Tuning a minibinder against a bacterial ABM domain protein

The target was a bacterial protein containing an ABM domain, with this sequence: MANITVLVSYRSLPDQIDLAKRDLTSLIATVQAIEADCGGITLLQDANDPTRFTLFENWPSQAVFLGPHMQQPHIQAFIQKAGAFLAGPPDISFWHPASRP

The starting design was a 65-residue minibinder: MTKKEILEIMERIAKENGLEKLFKRFTKYPHNEIYLMWLVMFVLKNIKPEQKEEVKKAYEEYLNQ

The two are predicted to dock like this:
Amino acid sequence: MANITVLVSYRSLPDQIDLAKRDLTSLIATVQAIEADCGGITLLQDANDPTRFTLFENWPSQAVFLGPHMQQPHIQAFIQKAGAFLAGPPDISFWHPASRP
Amino acid sequence: MTKKEILEIMERIAKENGLEKLFKRFTKYPHNEIYLMWLVMFVLKNIKPEQKEEVKKAYEEYLNQ
Repeated sequence: MANITVLVSYRSLPDQIDLAKRDLTSLIATVQAIEADCGGITLLQDANDPTRFTLFENWPSQAVFLGPHMQQPHIQAFIQKAGAFLAGPPDISFWHPASRP
Repeated sequence: MTKKEILEIMERIAKENGLEKLFKRFTKYPHNEIYLMWLVMFVLKNIKPEQKEEVKKAYEEYLNQ
């Protein structure tokens, strides 16, 4: 069972909200299709600020996320084109479920 | 190698690759280790191949202190 929740938050450029949403949606689909370690990803958009997106992700460990996951070609490709739609770097944080073992 | 030194190296190389505005956009927030890793990956994917080794070496030296 995956024992780490990863929150990845992005802010899009104000005129690139649709591109950011499309590219994030496509990235998530690829991750879930290709990476057996991925325990699931939900894309969230801030209800009050459409430029803000948060990915709620489940992974087996921080080491798997930061190592093999970040080295995947599809992750590398996403990072390479980030300047087209992101206003800044992601905020990445790691969490344990506090209400469940 | 310090975090300031690797950031200075990457800034110079970003300028040489026409990425100065993008690099500054991605460096204006507080830095932690995960952020630095992401920034290094961003730089490596966007610079000329012959300059990638310098960035990789600097980051390896940073990680090893």

The site on the target was largely nonpolar. It took in helical residues (L66, M70, Q76, I79, Q80, A82 and G83), loop residues (L13 and the run of L86, A87, G88, P89 and P90) and strand residues (D91, I92 and F94). The binder faced it with its second and third helices.

Every structure here was predicted, and every verdict on binding was computed from those structures rather than measured. Each mutant was made from the running best, initially the starting design, and compared with it.

For M37E, predicted binding to the target was lower. In the binder's third helix, M37 had rested against the target's M70, whereas glutamate only grazed the target's L66 and Q71. A charged group is a poor partner for methionine, which may explain the loss.

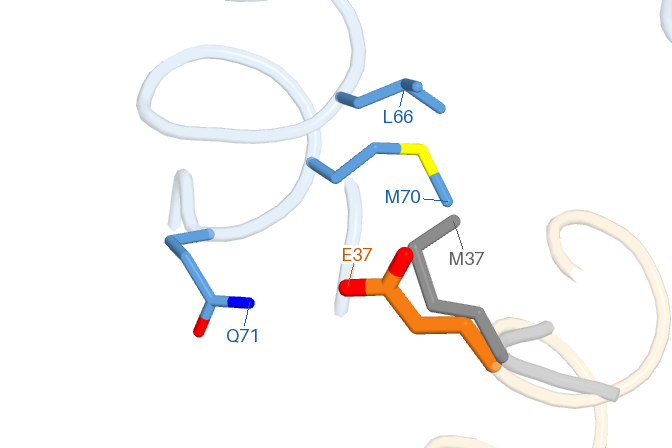
M37E near the target's L66, M70 and Q71, with the old side chain in gray, the new one in orange and target residues in blue. Dashes in these pictures mark polar contacts in a single prediction; a bond that most other predictions lack is treated as absent in the text.

W38F, set against the running best, was predicted to bind far more weakly. The binder's W38, also in the third helix, had reached from the target's helical I79 and A82 across to P89 and P90 in its loop. With phenylalanine, the binder could not be placed reliably on the target. The smaller ring probably could not span both parts of the site as tryptophan's fused rings did.

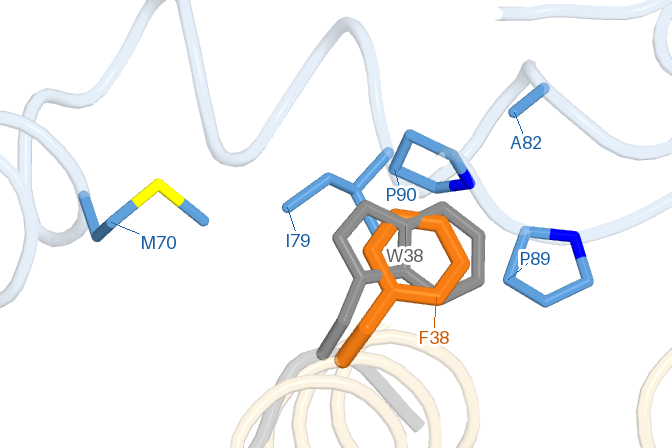
W38F with the target's M70, I79, A82, P89 and P90.

When M37I was built into the binder, the modelled target found it a looser partner. Isoleucine merely brushed the target's L66 and M70, where methionine had sat firmly against M70. The edit kept the position nonpolar, so the likelier problem in this design was the shorter reach of a branched side chain.

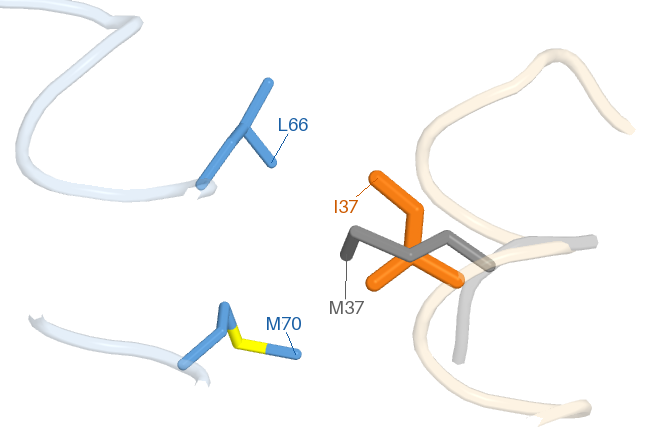
M37I beside the target's L66 and M70.

Relative to the running best, K28R made a roughly equivalent binder in the prediction. Position 28 lay in a binder loop, and neither lysine nor arginine kept a lasting contact with the target. Trading one positive charge for another there seemed to matter little, and the edit was not kept.

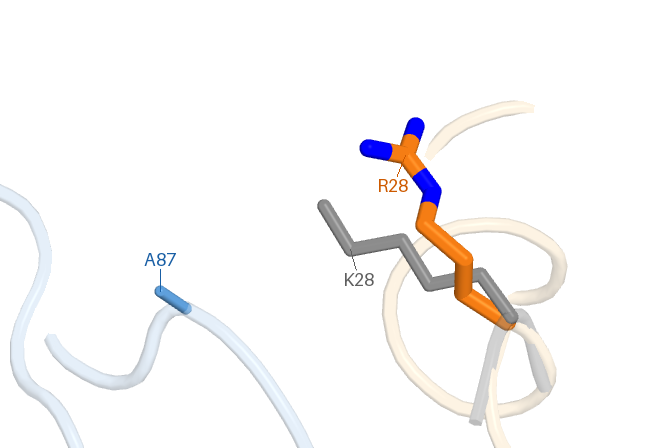
K28R with the target's A87.

With R25F, the binder's predicted hold on the target loosened sharply. From the second helix, R25 had lain against the target's L13 and A87 and hydrogen-bonded to the backbone of its G83 and L86. The mutant gave no trustworthy model of the complex. Phenylalanine offers nonpolar surface, but its ring cannot donate hydrogen bonds to backbone carbonyls, and that was plausibly the cost.

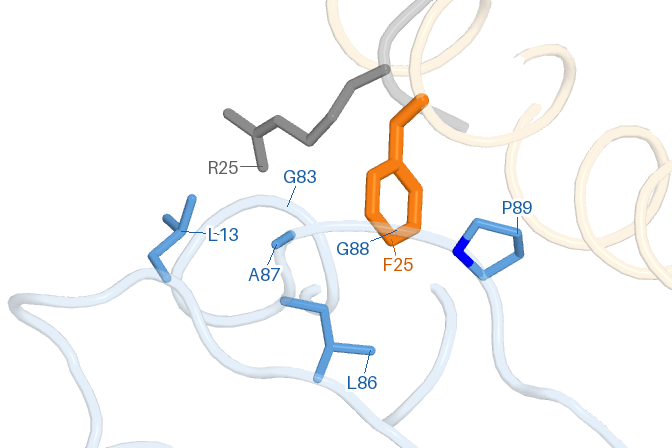
R25F laid onto the earlier design's pose, with the target's L13, G83, L86, A87, G88 and P89.

For F26L, computed binding was lower. The ring of F26, in the binder's second helix, had covered the target's A82, G83, L86, G88 and P89, and leucine retained only L86 and G88. Nearby, the binder's W38 exchanged its contact with the target's A82 for one with L86. Glycine and alanine leave the backbone exposed, and a broad, flat ring probably covered that surface better than leucine could.

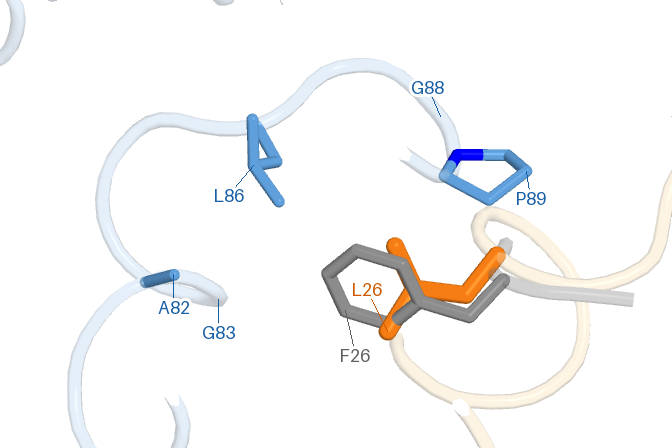
F26L against the target's A82, G83, L86, G88 and P89.

M41G came out far weaker than the running best in predicted binding. In the third helix, M41 had touched the target's M70, Q76 and I79, and with glycine no dependable binding arrangement emerged. Glycine both removes the side chain and tends to destabilize a helix, so either effect could have contributed.

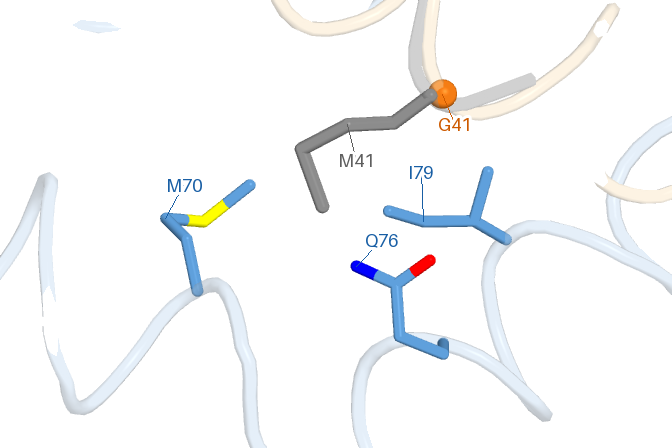
M41G with the target's M70, Q76 and I79.

Once H31L was introduced, the target was predicted to find the binder a tighter partner. Neither histidine nor leucine at this binder loop position touched the target consistently, so the contacts did not explain the gain. An effect on the binder's own structure, just ahead of the third helix, was one possibility. This mutant became the running best.

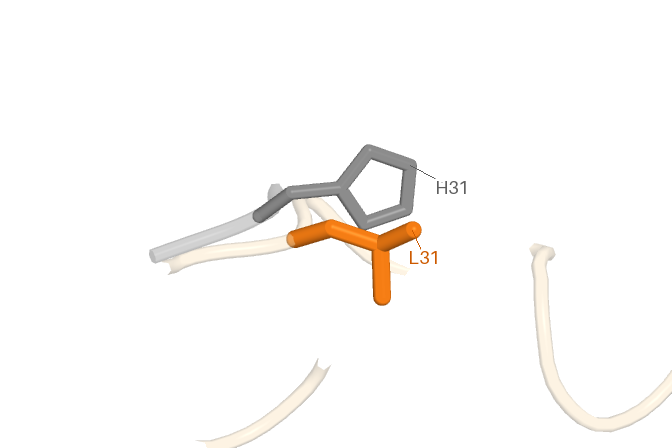
H31L, with no target residue close enough to be drawn.

Relative to the new running best, R25M made a much poorer predicted binder. Where arginine had met the target's L13 and A87 and bonded to the backbone at G83 and L86, methionine left the binder's placement uncertain. Methionine resembles arginine's long, flexible stalk but lacks its charged tip. Taken with R25F, this suggested that nonpolar contact alone was not enough at position 25.

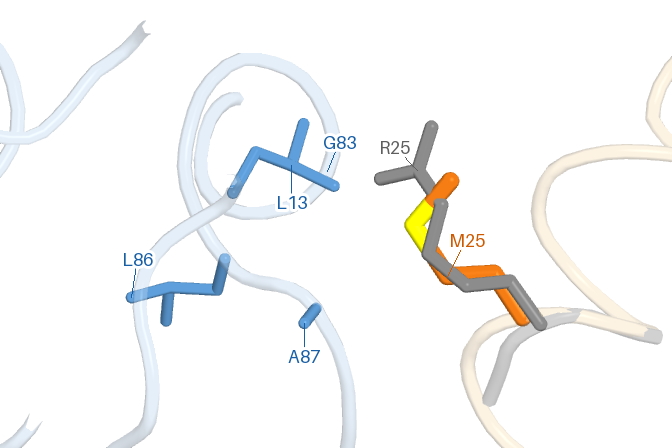
R25M with the target's L13, G83, L86 and A87.

With F26S, the modelled grip on the target became much looser. In the running best, F26 lay over the target's A82, G83, L86 and G88, but the serine mutant had no convincing docked position. Serine is small and polar, and it presumably gave up even the partial cover that leucine had provided.

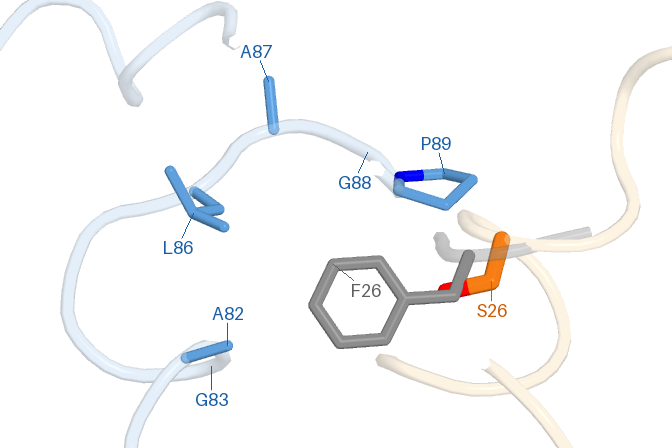
F26S laid onto the earlier design's pose, with the target's A82, G83 and L86 through P89.

For F26Q, expected binding was far lower. The ring's contacts with the end of the target's helix and the following loop again gave way to a complex too uncertain to interpret. Glutamine is considerably longer than serine, so added length evidently did not rescue a polar residue on this nonpolar patch.

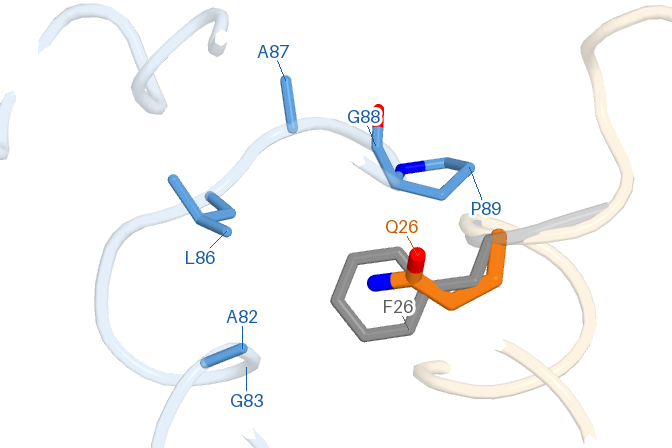
F26Q laid onto the earlier design's pose, with the target's A82, G83 and L86 through P89.

K45L, compared with the running best, was predicted to bind more strongly. In the binder's third helix, K45 had leaned on the target's Q76 and Q80, with a hydrogen bond from its own backbone to Q80. Leucine preserved all of this and also reached the target's I79, while the binder's M41 lost touch with Q76. The gain probably came from bringing another nonpolar side chain to I79, alongside the binder's W38, M41 and F42. K45L was carried forward with H31L.

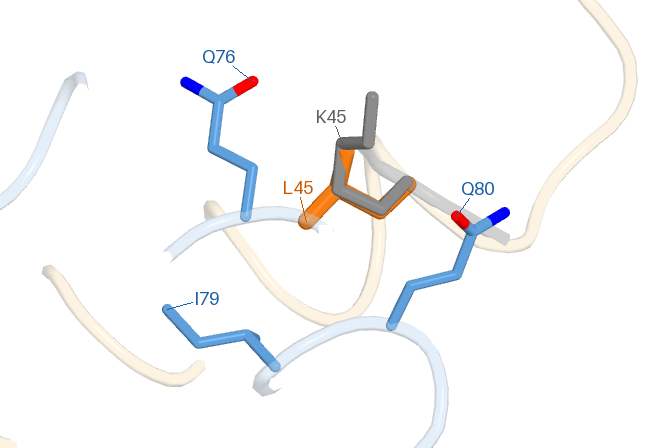
K45L with the target's Q76, I79 and Q80.

When L22I was added, the modelled target found the binder a tighter partner. Both isomers sat against the target's G83 from the binder's second helix, and the differences appeared elsewhere. The binder's W38 picked up the target's L86 and its N46 settled against Q80, while its F26 lost contact with A82. Moving the side chain's branch point may have subtly reseated the binder, though no single contact could be credited. L22I joined the running best.

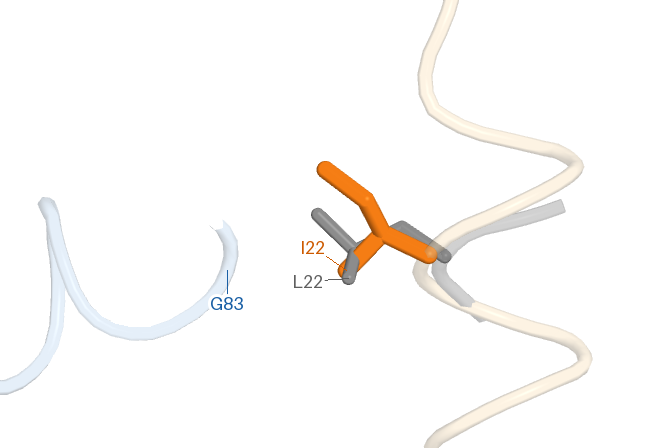
L22I beside the target's G83.

Relative to that design, F42S made a far poorer binder by prediction. In the third helix, F42 had pressed on the target's I79, and with serine the binder found no well-defined position. Although its contact looked modest, the ring may have been needed to bury I79, to brace the binder's own helices, or both.

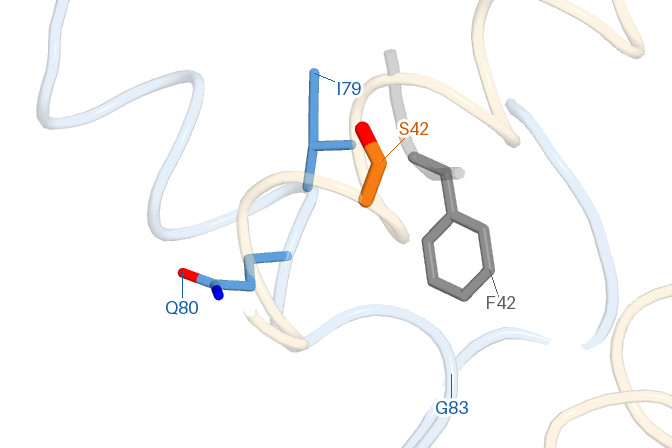
F42S laid onto the earlier design's pose, with the target's I79, Q80 and G83.

With F42N, the computed hold on the target slackened greatly. An amide replaced the ring that had met the target's I79, and again there was no reliable complex to inspect. Asparagine and serine are both smaller and more polar than phenylalanine, so the pair pointed to a need for nonpolar bulk without separating size from polarity.

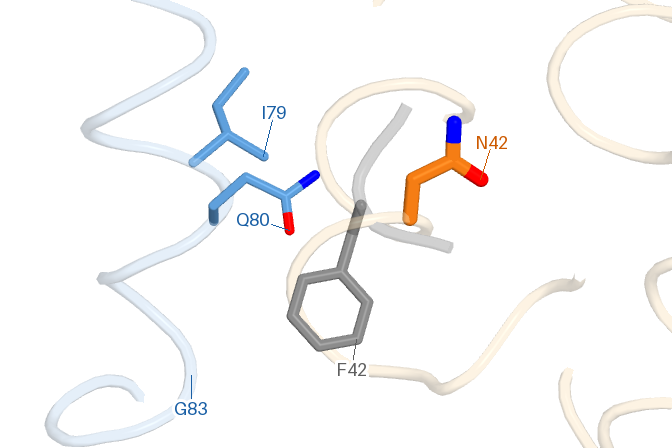
F42N with the target's I79, Q80 and G83.

For Y35Q, predicted binding was higher. Early in the binder's third helix, Y35 had rested on the target's P89. Glutamine kept that contact and added a hydrogen bond to the backbone of the target's P90, although the binder's N46 no longer packed against Q80. Proline's backbone can accept a hydrogen bond at its carbonyl, and a flexible amide was probably better placed to supply one than tyrosine's rigidly held hydroxyl. Y35Q was kept along with the earlier three edits.

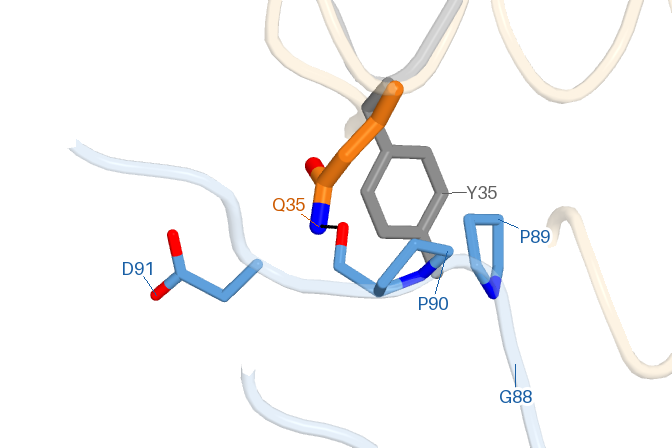
Y35Q with the target's G88, P89, P90 and D91.

M41V and the running best were about equivalent in modelled binding. By this point the binder's M41 touched the target's M70 and I79, and valine held on to I79 alone. Set beside the large loss with glycine in the starting design, this suggested that a modest nonpolar side chain reaching I79 could suffice. The running best retained methionine.

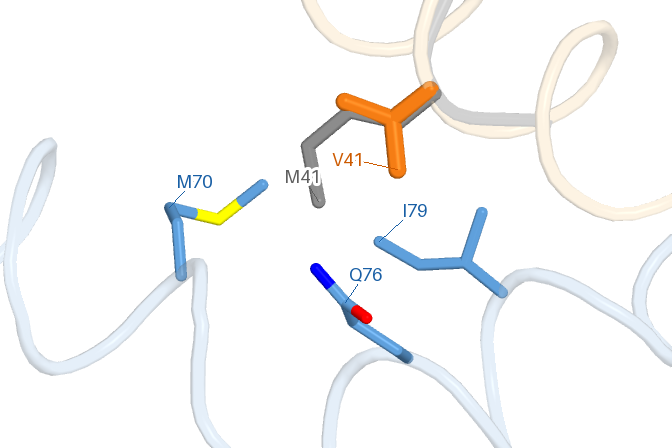
M41V with the target's M70, Q76 and I79.

When F26V was put into the binder, the target was expected to find it a looser partner. In the running best, F26 spread over the target's A82, G83 and L86 through P89. Valine reached only G88, and the binder's W38 also lost its contact with A82. Like leucine, valine cost less than the polar replacements had, as though nonpolar character did part of the job and the ring's breadth did the rest.

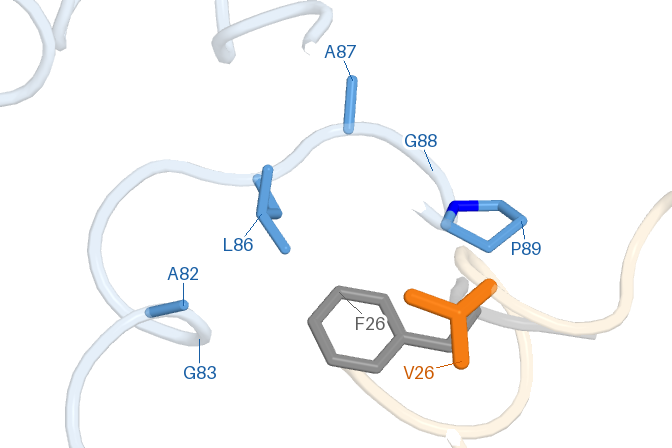
F26V against the target's A82, G83 and L86 through P89.

Relative to the running best, M37I, now in a different background, made an about equally good predicted binder. The binder's M37 had still been touching the target's M70, and isoleucine made no persistent contact. The same edit had hurt the starting design, and the contacts at this position did not explain the difference. Perhaps the accumulated edits had made the interface less dependent on this spot. Methionine stayed.

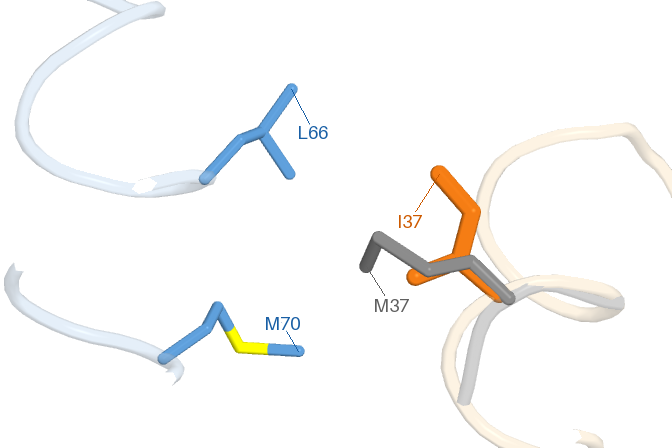
M37I with the target's L66 and M70.

The best design overall carried L22I/H31L/Y35Q/K45L and was predicted to bind far better than the start, with a confidently modelled interface. Its sequence was: MTKKEILEIMERIAKENGLEKIFKRFTKYPLNEIQLMWLVMFVLLNIKPEQKEEVKKAYEEYLNQ

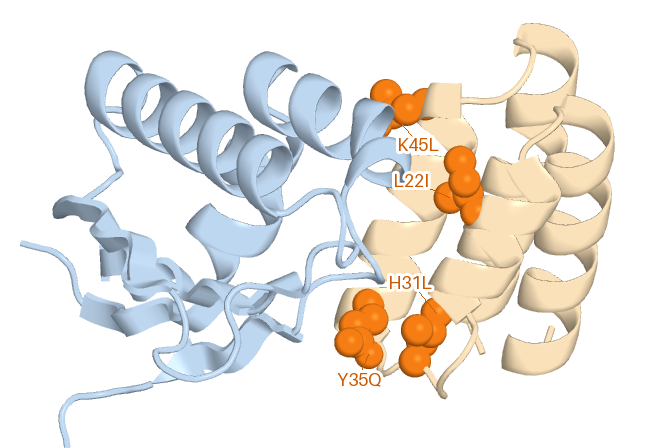
The whole final complex, with the target in pale blue, the binder in pale orange and the side chains that differ from the start as orange spheres.

Taken together, the predictions favored a binder that surrounded the target's I79 with nonpolar side chains and laid aromatic rings over the stretch from A82 to P90. On the binder, that meant tryptophan at 38 to bridge the target's helix and loop, phenylalanine at 26 and 42, and leucine over lysine at 45. Isoleucine was preferred to leucine at 22, facing the target's G83, and leucine to histidine at 31, for reasons the contacts did not show. Position 41 accepted methionine or valine, and methionine was the safest choice at 37.

The favored polar side chains were those that bonded to the target's backbone: arginine at binder position 25, reaching G83 and L86, and glutamine at 35, reaching P90. The binder's N46 likewise bonded to the backbone of the target's Q80, and its I34 covered the target's L66, I92 and F94, but neither was varied. The predictions argued against shrinking the rings at binder positions 26 and 38, putting polar residues at 26 or 42, replacing R25 with a nonpolar residue, or placing glutamate at 37 or glycine at 41.